Side-Chain Replacements in a Nanobody Against FliS

The target is the flagellar secretion chaperone FliS from Bacillota: MFKENNPYKRYRQTQVETAGPLELIIMLYDGAIRFCNQAKLAIEEKNLNQANQMLQRAQDIIDELNINLNMEAGEIAVNLRSLYQFISTKLVEANIKKDLTLLNQMIALLTDLRSSWVELQSSQKQVASVGE

The starting binder is a nanobody of 119 residues: QVQLVESGGGLVQAGGSLRLSCTASGRTSGILLMAWFRQAPGKEREFLATVLWGSGHAYYMDSVKGRFTISRDKGKNTVYLQMDSLKPEDTAVYYCTATIYSGGLRSYWGQGTQVTVSS

In silico complex, binder last:
Amino acid sequence: MFKENNPYKRYRQTQVETAGPLELIIMLYDGAIRFCNQAKLAIEEKNLNQANQMLQRAQDIIDELNINLNMEAGEIAVNLRSLYQFISTKLVEANIKKDLTLLNQMIALLTDLRSSWVELQSSQKQVASVGE
Amino acid sequence: QVQLVESGGGLVQAGGSLRLSCTASGRTSGILLMAWFRQAPGKEREFLATVLWGSGHAYYMDSVKGRFTISRDKGKNTVYLQMDSLKPEDTAVYYCTATIYSGGLRSYWGQGTQVTVSS
Repeated sequence: MFKENNPYKRYRQTQVETAGPLELIIMLYDGAIRFCNQAKLAIEEKNLNQANQMLQRAQDIIDELNINLNMEAGEIAVNLRSLYQFISTKLVEANIKKDLTLLNQMIALLTDLRSSWVELQSSQKQVASVGE
Repeated sequence: QVQLVESGGGLVQAGGSLRLSCTASGRTSGILLMAWFRQAPGKEREFLATVLWGSGHAYYMDSVKGRFTISRDKGKNTVYLQMDSLKPEDTAVYYCTATIYSGGLRSYWGQGTQVTVSS
């Protein structure tokens, strides 16, 4: 009957359940980037319902990143929170206008941010190995 | 732990330019990004621009895009804000901030530098 054979969805679900904090963040970025790329293709094909659905899913991931930021001291992650709010606002604008230029800019920003997290993940693993 | 020191603020006429700098010292490994905020009297802090520490790529809010340029020098642990075409509305205390990941995500703030744009 229904057979969900989406390797990405199963992979994400498994990784989220067993991933550490940095791995979870990187997987959320991957999801957001994937949905943005799917929206880009949908806009190019003039499938506006699909484009809207994919951008809404990307925005949901950005909102999840924003909600889950630790605000314990009120200072923690304020600039990152502001950057997520900027991305969310620009994705809404891109969706309303079906603006591929703006969407490409947000894909580039998300990709750039993802790379920064990956670099930090590698540095954290190296420090832990040395300290052992 | 991490200290941020801003400099370069001052009084300037409308249409003029200023360059702010901010140097990070202490345990600066793990910088994800550095950013500039400002706060005018009676207003909430406003995010202006960020630079990703690894790539050096910069991102701007619409209010300053085209007039402000953020950049960084990794070797000096310094971020800059070049402010051109200044308006009286740009009058504020400008704050440098760094977001660092080291076992957790933390933001550090400088004490701020006053920028005053006279009309």

The site on FliS is mostly helical. It combines hydrophobic residues such as Leu22, Leu80, Leu83, Leu109, Leu113, Trp117 and Leu120 with polar ones such as Asn79, Asp112 and Glu119. The nanobody meets it with its three binding loops, CDR1, CDR2 and CDR3, and part of its framework. Numbering runs sequentially along each chain and follows no antibody scheme.

All structures and binding effects described here are computed, not measured. Each design makes one replacement in the parent, the best nanobody so far, and is compared with it.

What happens with methionine in place of Tyr59, in CDR2?

Prediction: Binding is predicted to weaken greatly, and the starting nanobody remains the parent. Tyr59 lies against target Leu109 and hydrogen-bonds to target Asp112. Methionine offers neither the ring nor the hydroxyl, so either loss may matter. No reliable bound arrangement emerges to show which.

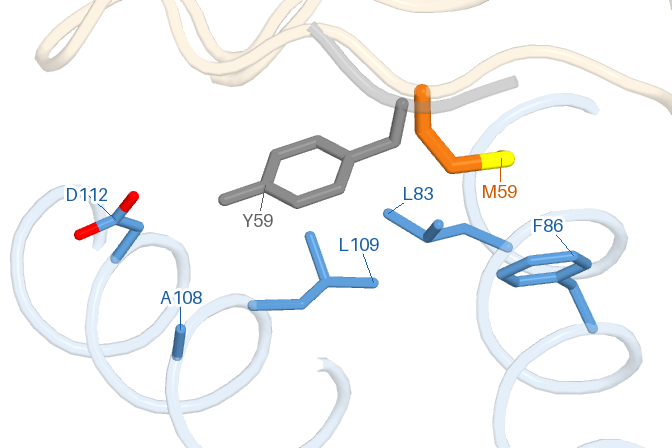
Methionine in place of Tyr59 near target Leu109 and Asp112, with the old side chain gray, the new one orange and target residues blue. The close-ups each come from a single predicted structure, whose polar contacts are dashed; some don't hold up in repeat predictions, and the text doesn't count them.

How does tryptophan in place of Arg106, in CDR3, fare?

Prediction: This design is expected to be a much weaker binder and is dropped. Arg106 only grazes target Ile76, and the variant cannot be placed on FliS with confidence. So slight a contact does not explain the loss; perhaps the bulky indole disturbs the loop.

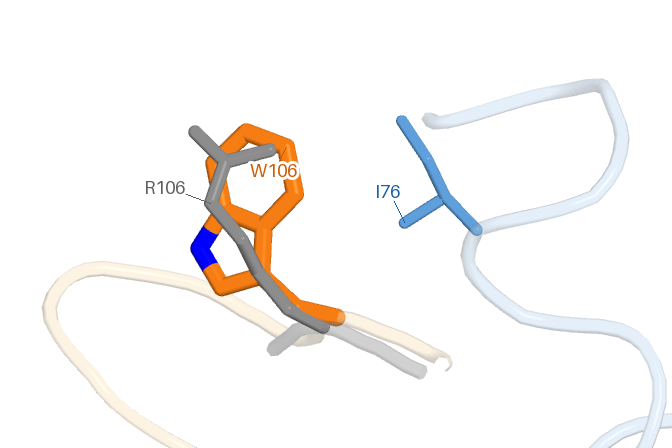
Tryptophan in place of Arg106, with target Ile76.

What follows from asparagine in place of Tyr101, also in CDR3?

Prediction: The modelled interface deteriorates, so the parent stays. Tyr101 rests against target Leu22 and Trp117, and its backbone hydrogen-bonds to target Gln124. Asparagine gives these up and touches target Leu120 instead. A small polar amide probably covers this hydrophobic patch poorly, and a new salt bridge between nanobody Arg45 and target Glu75 does not make up the difference.

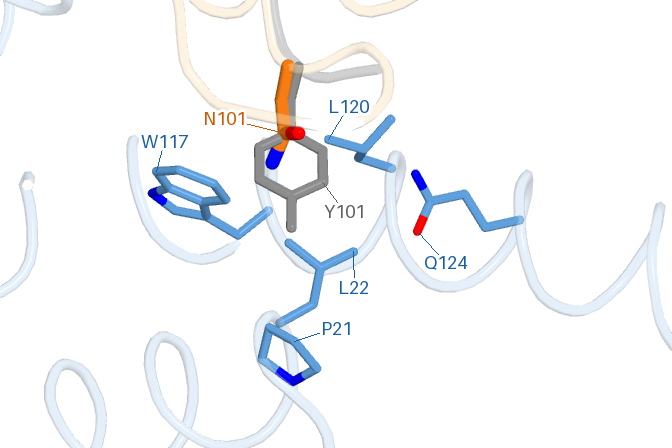
Asparagine in place of Tyr101, with target Leu22, Trp117, Leu120 and Gln124.

What does asparagine in place of His57 do in CDR2?

Prediction: It is predicted to strengthen binding, and this design becomes the parent. Like histidine, asparagine sits against target Asp112 and hydrogen-bonds to it. The compact amide may suit that carboxylate better, though the local contacts do not explain the gain. Nanobody Arg45 also bridges to target Glu75, but that pairing appeared in the previous, less favorable design too.

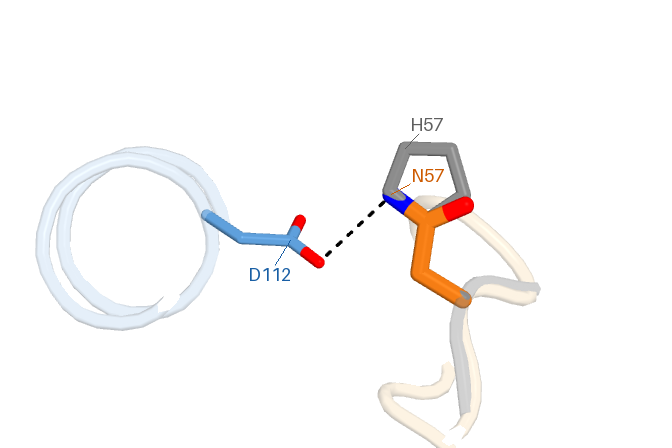
Asparagine in place of His57, with target Asp112.

With Asn57 carried forward, what is the effect of glutamate in place of Tyr101?

Prediction: The replacement is predicted to destabilize the complex and is not kept. In this parent, the tyrosine touches target Leu22, Trp117 and Gln124. Glutamate retains Leu22 and Trp117 and trades Gln124 for Leu120, while nanobody Thr99 gains contact with target Leu80. A charge is probably costly among such nonpolar neighbors. Taken with the asparagine result, this suggests that the patch prefers a large aromatic surface.

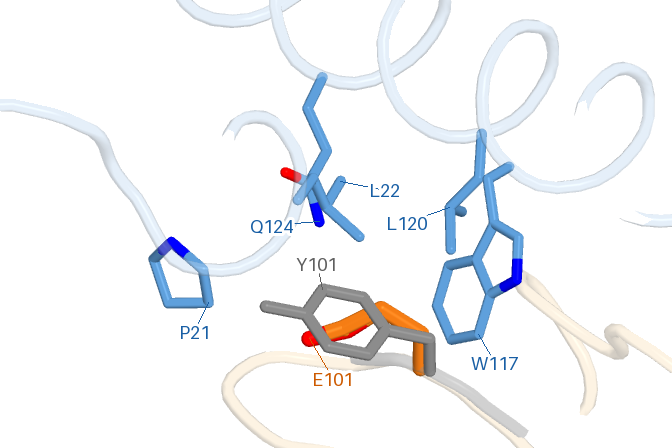
Glutamate in place of Tyr101, with target Leu22, Trp117, Leu120 and Gln124.

How does the complex respond to tryptophan in place of Leu105, in CDR3?

Prediction: A weaker binder is expected, and leucine stays. Leu105 nestles against target Leu80 and Trp117. Tryptophan keeps those partners and also reaches target Leu69 and Ala73. Touching more of the target is therefore no guarantee of a better fit, and the rigid ring may crowd a space that leucine fills comfortably.

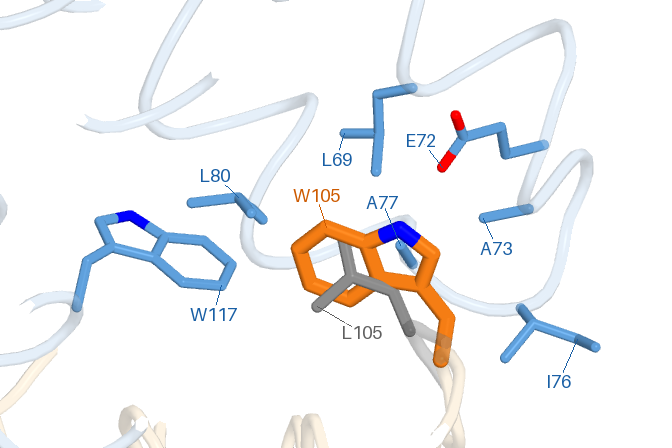
Tryptophan in place of Leu105, with target Leu69, Ala73, Leu80 and Trp117.

What comes of threonine in place of Ala98, in CDR3?

Prediction: The modelled interface is essentially unchanged, and the parent is retained. Alanine and threonine both just brush target Asn79. The added hydroxyl and methyl find no new partner on FliS, which fits the neutral outcome.

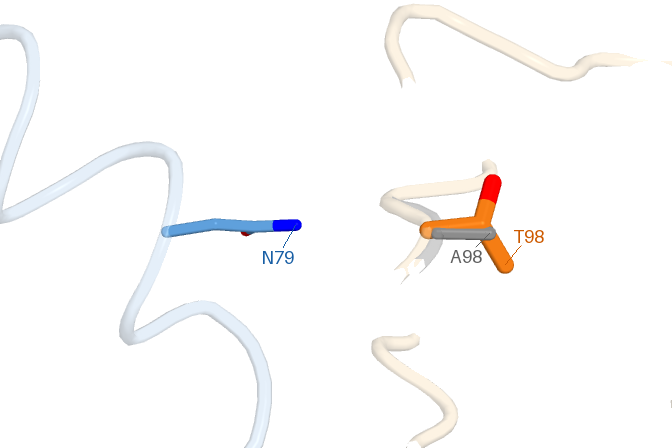
Threonine in place of Ala98, with target Asn79.

In CDR1, what does glycine in place of Leu32 bring?

Prediction: It is predicted to destabilize the complex severely and is discarded. Leu32 fits among target Leu80, Ser116, Trp117 and Leu120, whereas the glycine variant has no dependable modelled position on FliS. Removing the side chain probably strips out a central hydrophobic anchor, and may also loosen the loop.

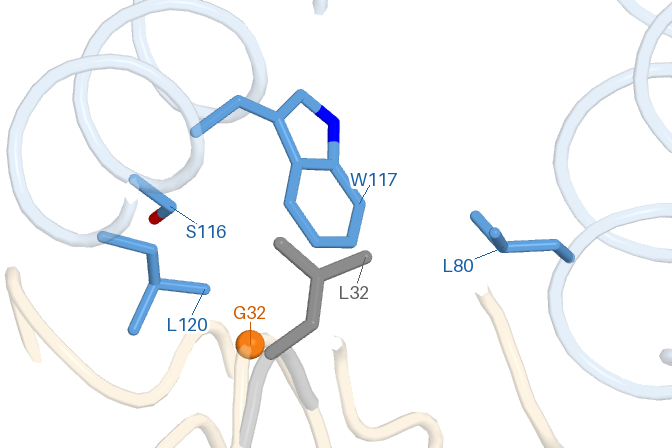
Glycine in place of Leu32, with target Leu80, Ser116, Trp117 and Leu120.

And arginine in place of the neighboring Leu33?

Prediction: A far weaker binder is expected, so the parent stands. Leu33 lies against target Asn79, near target Leu80 and Leu83. With arginine, the way the proteins meet becomes uncertain. A long, charged side chain is plausibly hard to accommodate in these largely nonpolar surroundings.

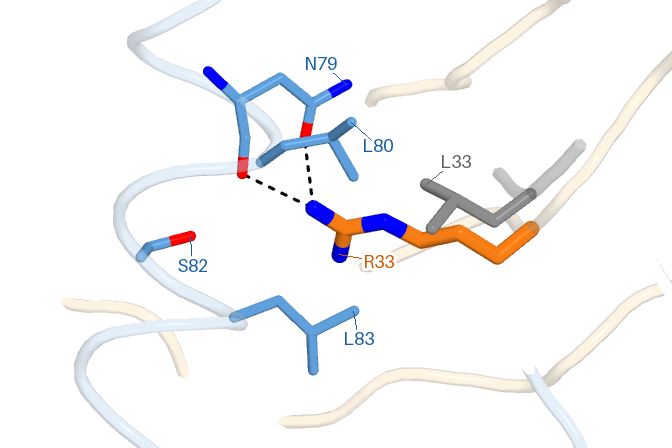
Arginine in place of Leu33, with target Asn79, Leu80, Ser82 and Leu83.

What is the outcome of alanine in place of Thr99, in CDR3?

Prediction: The modelled interface improves, and Ala99 joins Asn57 in the new parent. Thr99 hydrogen-bonds to target Asn79, which alanine scarcely reaches. Elsewhere, nanobody Tyr101 gains contact with target Leu120, and the salt bridge from nanobody Arg45 to target Glu75 disappears. Neither lost polar interaction seems essential. The smaller side chain may let CDR3 settle more favorably.

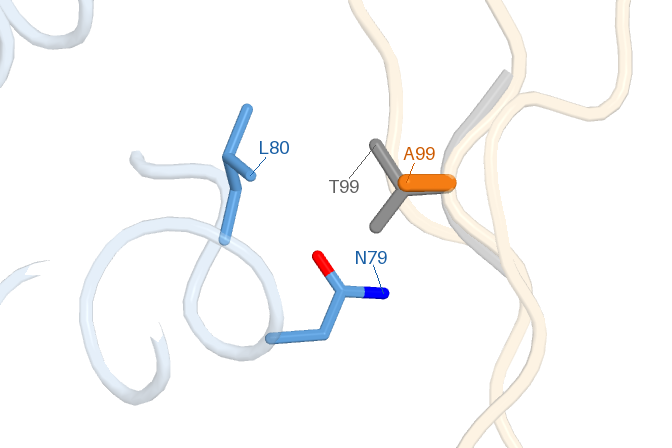
Alanine in place of Thr99, with target Asn79 and Leu80.

How does glutamine in place of Leu33 compare with this parent?

Prediction: It is predicted to weaken binding, and Leu33 is retained. The side-chain contact moves from target Asn79 to target Leu80, and nanobody Arg106 comes to rest against target Ile76. Glutamine and arginine are both longer and more polar than leucine, so their results together suggest that this position suits a compact hydrophobic residue.

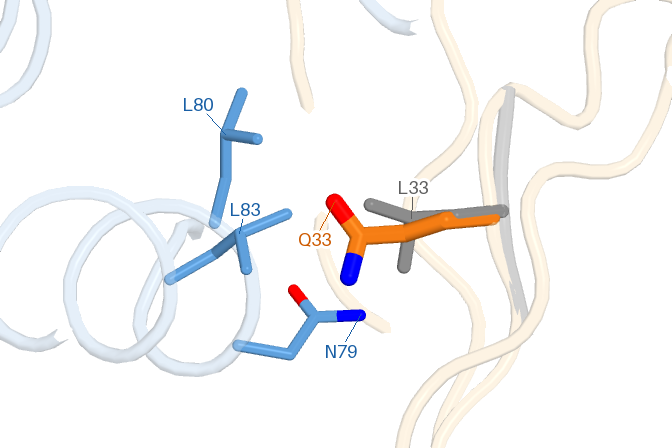
Glutamine in place of Leu33, with target Asn79, Leu80 and Leu83.

What changes with serine in place of Gly54, in CDR2?

Prediction: This replacement is predicted to stabilize the complex, and it is carried forward with Asn57 and Ala99. Glycine makes only glancing contact with target Glu119, while serine hydrogen-bonds to it. A small hydroxyl is a natural donor for that carboxylate and probably accounts for the gain, which comes even though nanobody Tyr101 loses touch with target Leu120.

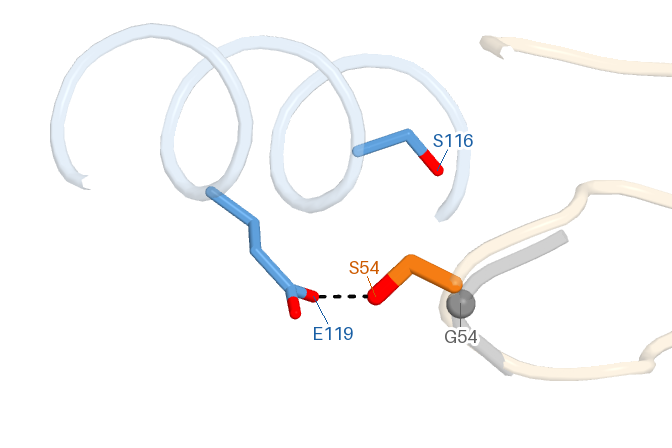
Serine in place of Gly54, with target Ser116 and Glu119.

What about isoleucine in place of Gly30, in CDR1?

Prediction: The modelled interface deteriorates, leaving the parent as it is. Gly30 hardly meets target Leu120, whereas isoleucine leans against it, as does nanobody Tyr101 again. However, nanobody Asp62 now lies close to target Glu93, another negative charge. That repulsion, or the loss of glycine's backbone freedom, may outweigh the added hydrophobic contact.

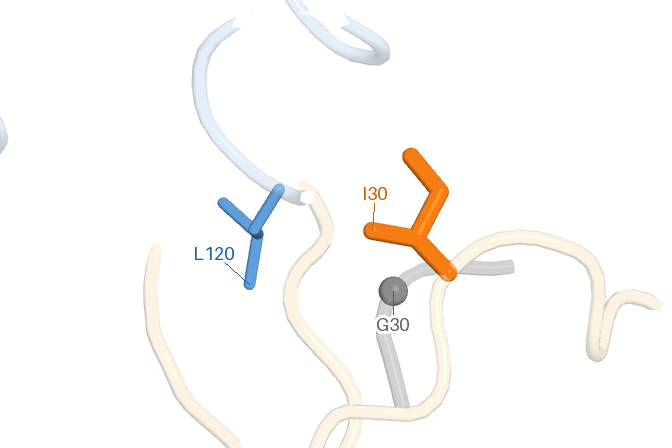
Isoleucine in place of Gly30, with target Leu120.

How does threonine in place of Arg106 turn out?

Prediction: Predicted binding stays about the same, and the replacement is not adopted. Arginine skims target Glu75 in this parent, and threonine skims target Ile76. The positive charge thus seems to contribute little, which suggests that the earlier trouble with tryptophan comes from its size or shape.

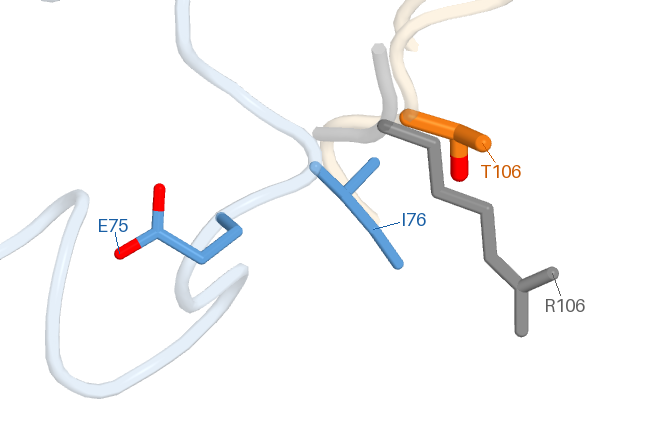
Threonine in place of Arg106, with target Glu75 and Ile76.

What results from threonine in place of Leu52, in CDR2?

Prediction: Binding is predicted to weaken sharply, and the parent is kept. Threonine, like leucine, touches target Asp112 and Leu113, but the surroundings shift. Nanobody Leu32 loses target Leu80, and nanobody Ser55 loses its hydrogen bond to Asp112. Nanobody Ser54 and Tyr101 gain contact with target Ser116 and Leu120, respectively, and nanobody Lys74 forms a salt bridge with target Glu119, without compensating. The shorter, more polar side chain may seat the loop differently.

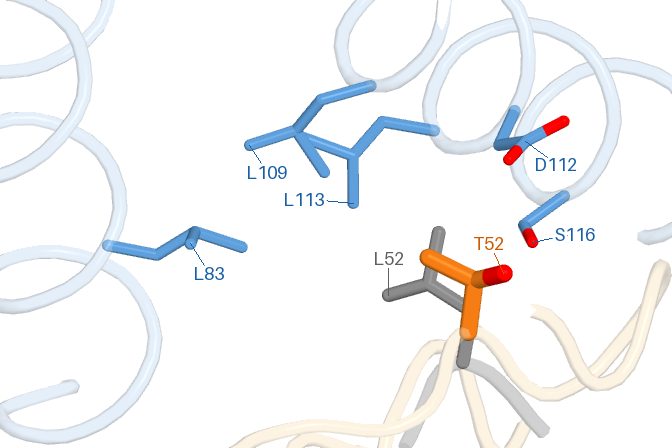
Threonine in place of Leu52, with target Leu109, Asp112, Leu113 and Ser116.

And what of isoleucine in place of Leu52?

Prediction: This design is expected to be a much weaker binder, and Leu52 stays. Isoleucine keeps target Asp112 and Leu113 and adds target Leu109. Yet nanobody Leu32 loses target Leu80 and Leu120, gaining a backbone hydrogen bond to target Ser116, and nanobody Ser54 switches its hydrogen bonding from target Glu119 to Ser115 and Ser116. Since isoleucine is as hydrophobic as leucine, shape is the likelier cause. It and threonine both branch at the beta carbon, and both variants disturb Leu32.

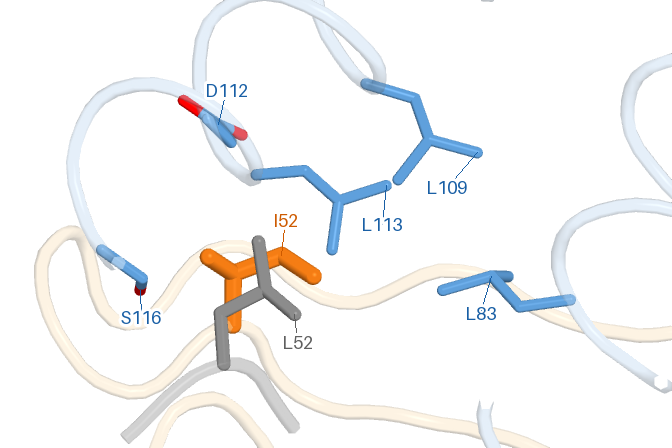
Isoleucine in place of Leu52, with target Leu109, Asp112, Leu113 and Ser116.

The best design overall carries Ser54, Asn57 and Ala99. Its interface is modelled with confidence, and it is expected to be a much stronger binder than the starting nanobody.

Its sequence is: QVQLVESGGGLVQAGGSLRLSCTASGRTSGILLMAWFRQAPGKEREFLATVLWSSGNAYYMDSVKGRFTISRDKGKNTVYLQMDSLKPEDTAVYYCTAAIYSGGLRSYWGQGTQVTVSS

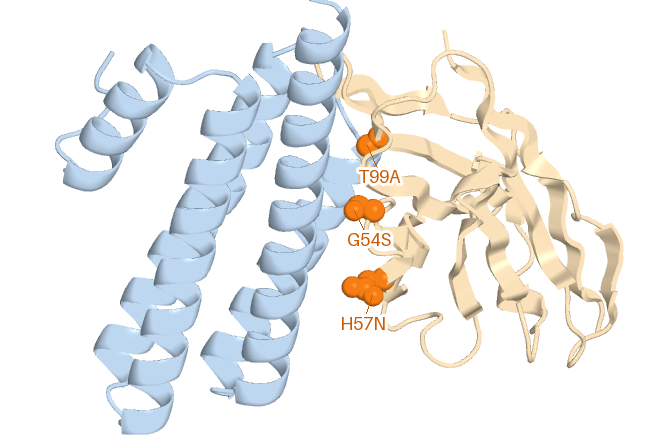
The whole final complex, with FliS pale blue, the nanobody pale orange and the side chains that differ from the start as orange spheres.

Against FliS, the predictions favor well-fitted hydrophobic side chains backed by small polar ones. Leucines at nanobody positions 32 and 105 cover target Leu80 and Trp117, and the aromatic ring of nanobody Tyr101 meets target Leu22 and Trp117. Leucine is also preferred at nanobody position 33, against target Asn79, and position 52, against target Leu113.

The target's acidic residues suit neutral hydrogen-bond donors: nanobody Ser55, Asn57 and Tyr59 for Asp112, and nanobody Ser54 for Glu119. Target Asn79 bonds to nanobody Thr97, Ser107 and the backbone of Ala98, while alanine is favored over threonine at nanobody position 99. Framework contacts, including nanobody Met61 with target Phe86 and nanobody Asp62 with target Lys90, complete the interface but are untested.

In the nanobody, the predictions argue against removing the side chain at 32, polar or charged replacements at 33 and 101, beta branching at 52, methionine at 59, isoleucine at 30 and tryptophan at 105 or 106. Throughout, they favor preserving the fit of the central leucines and tyrosines over simply adding contacts.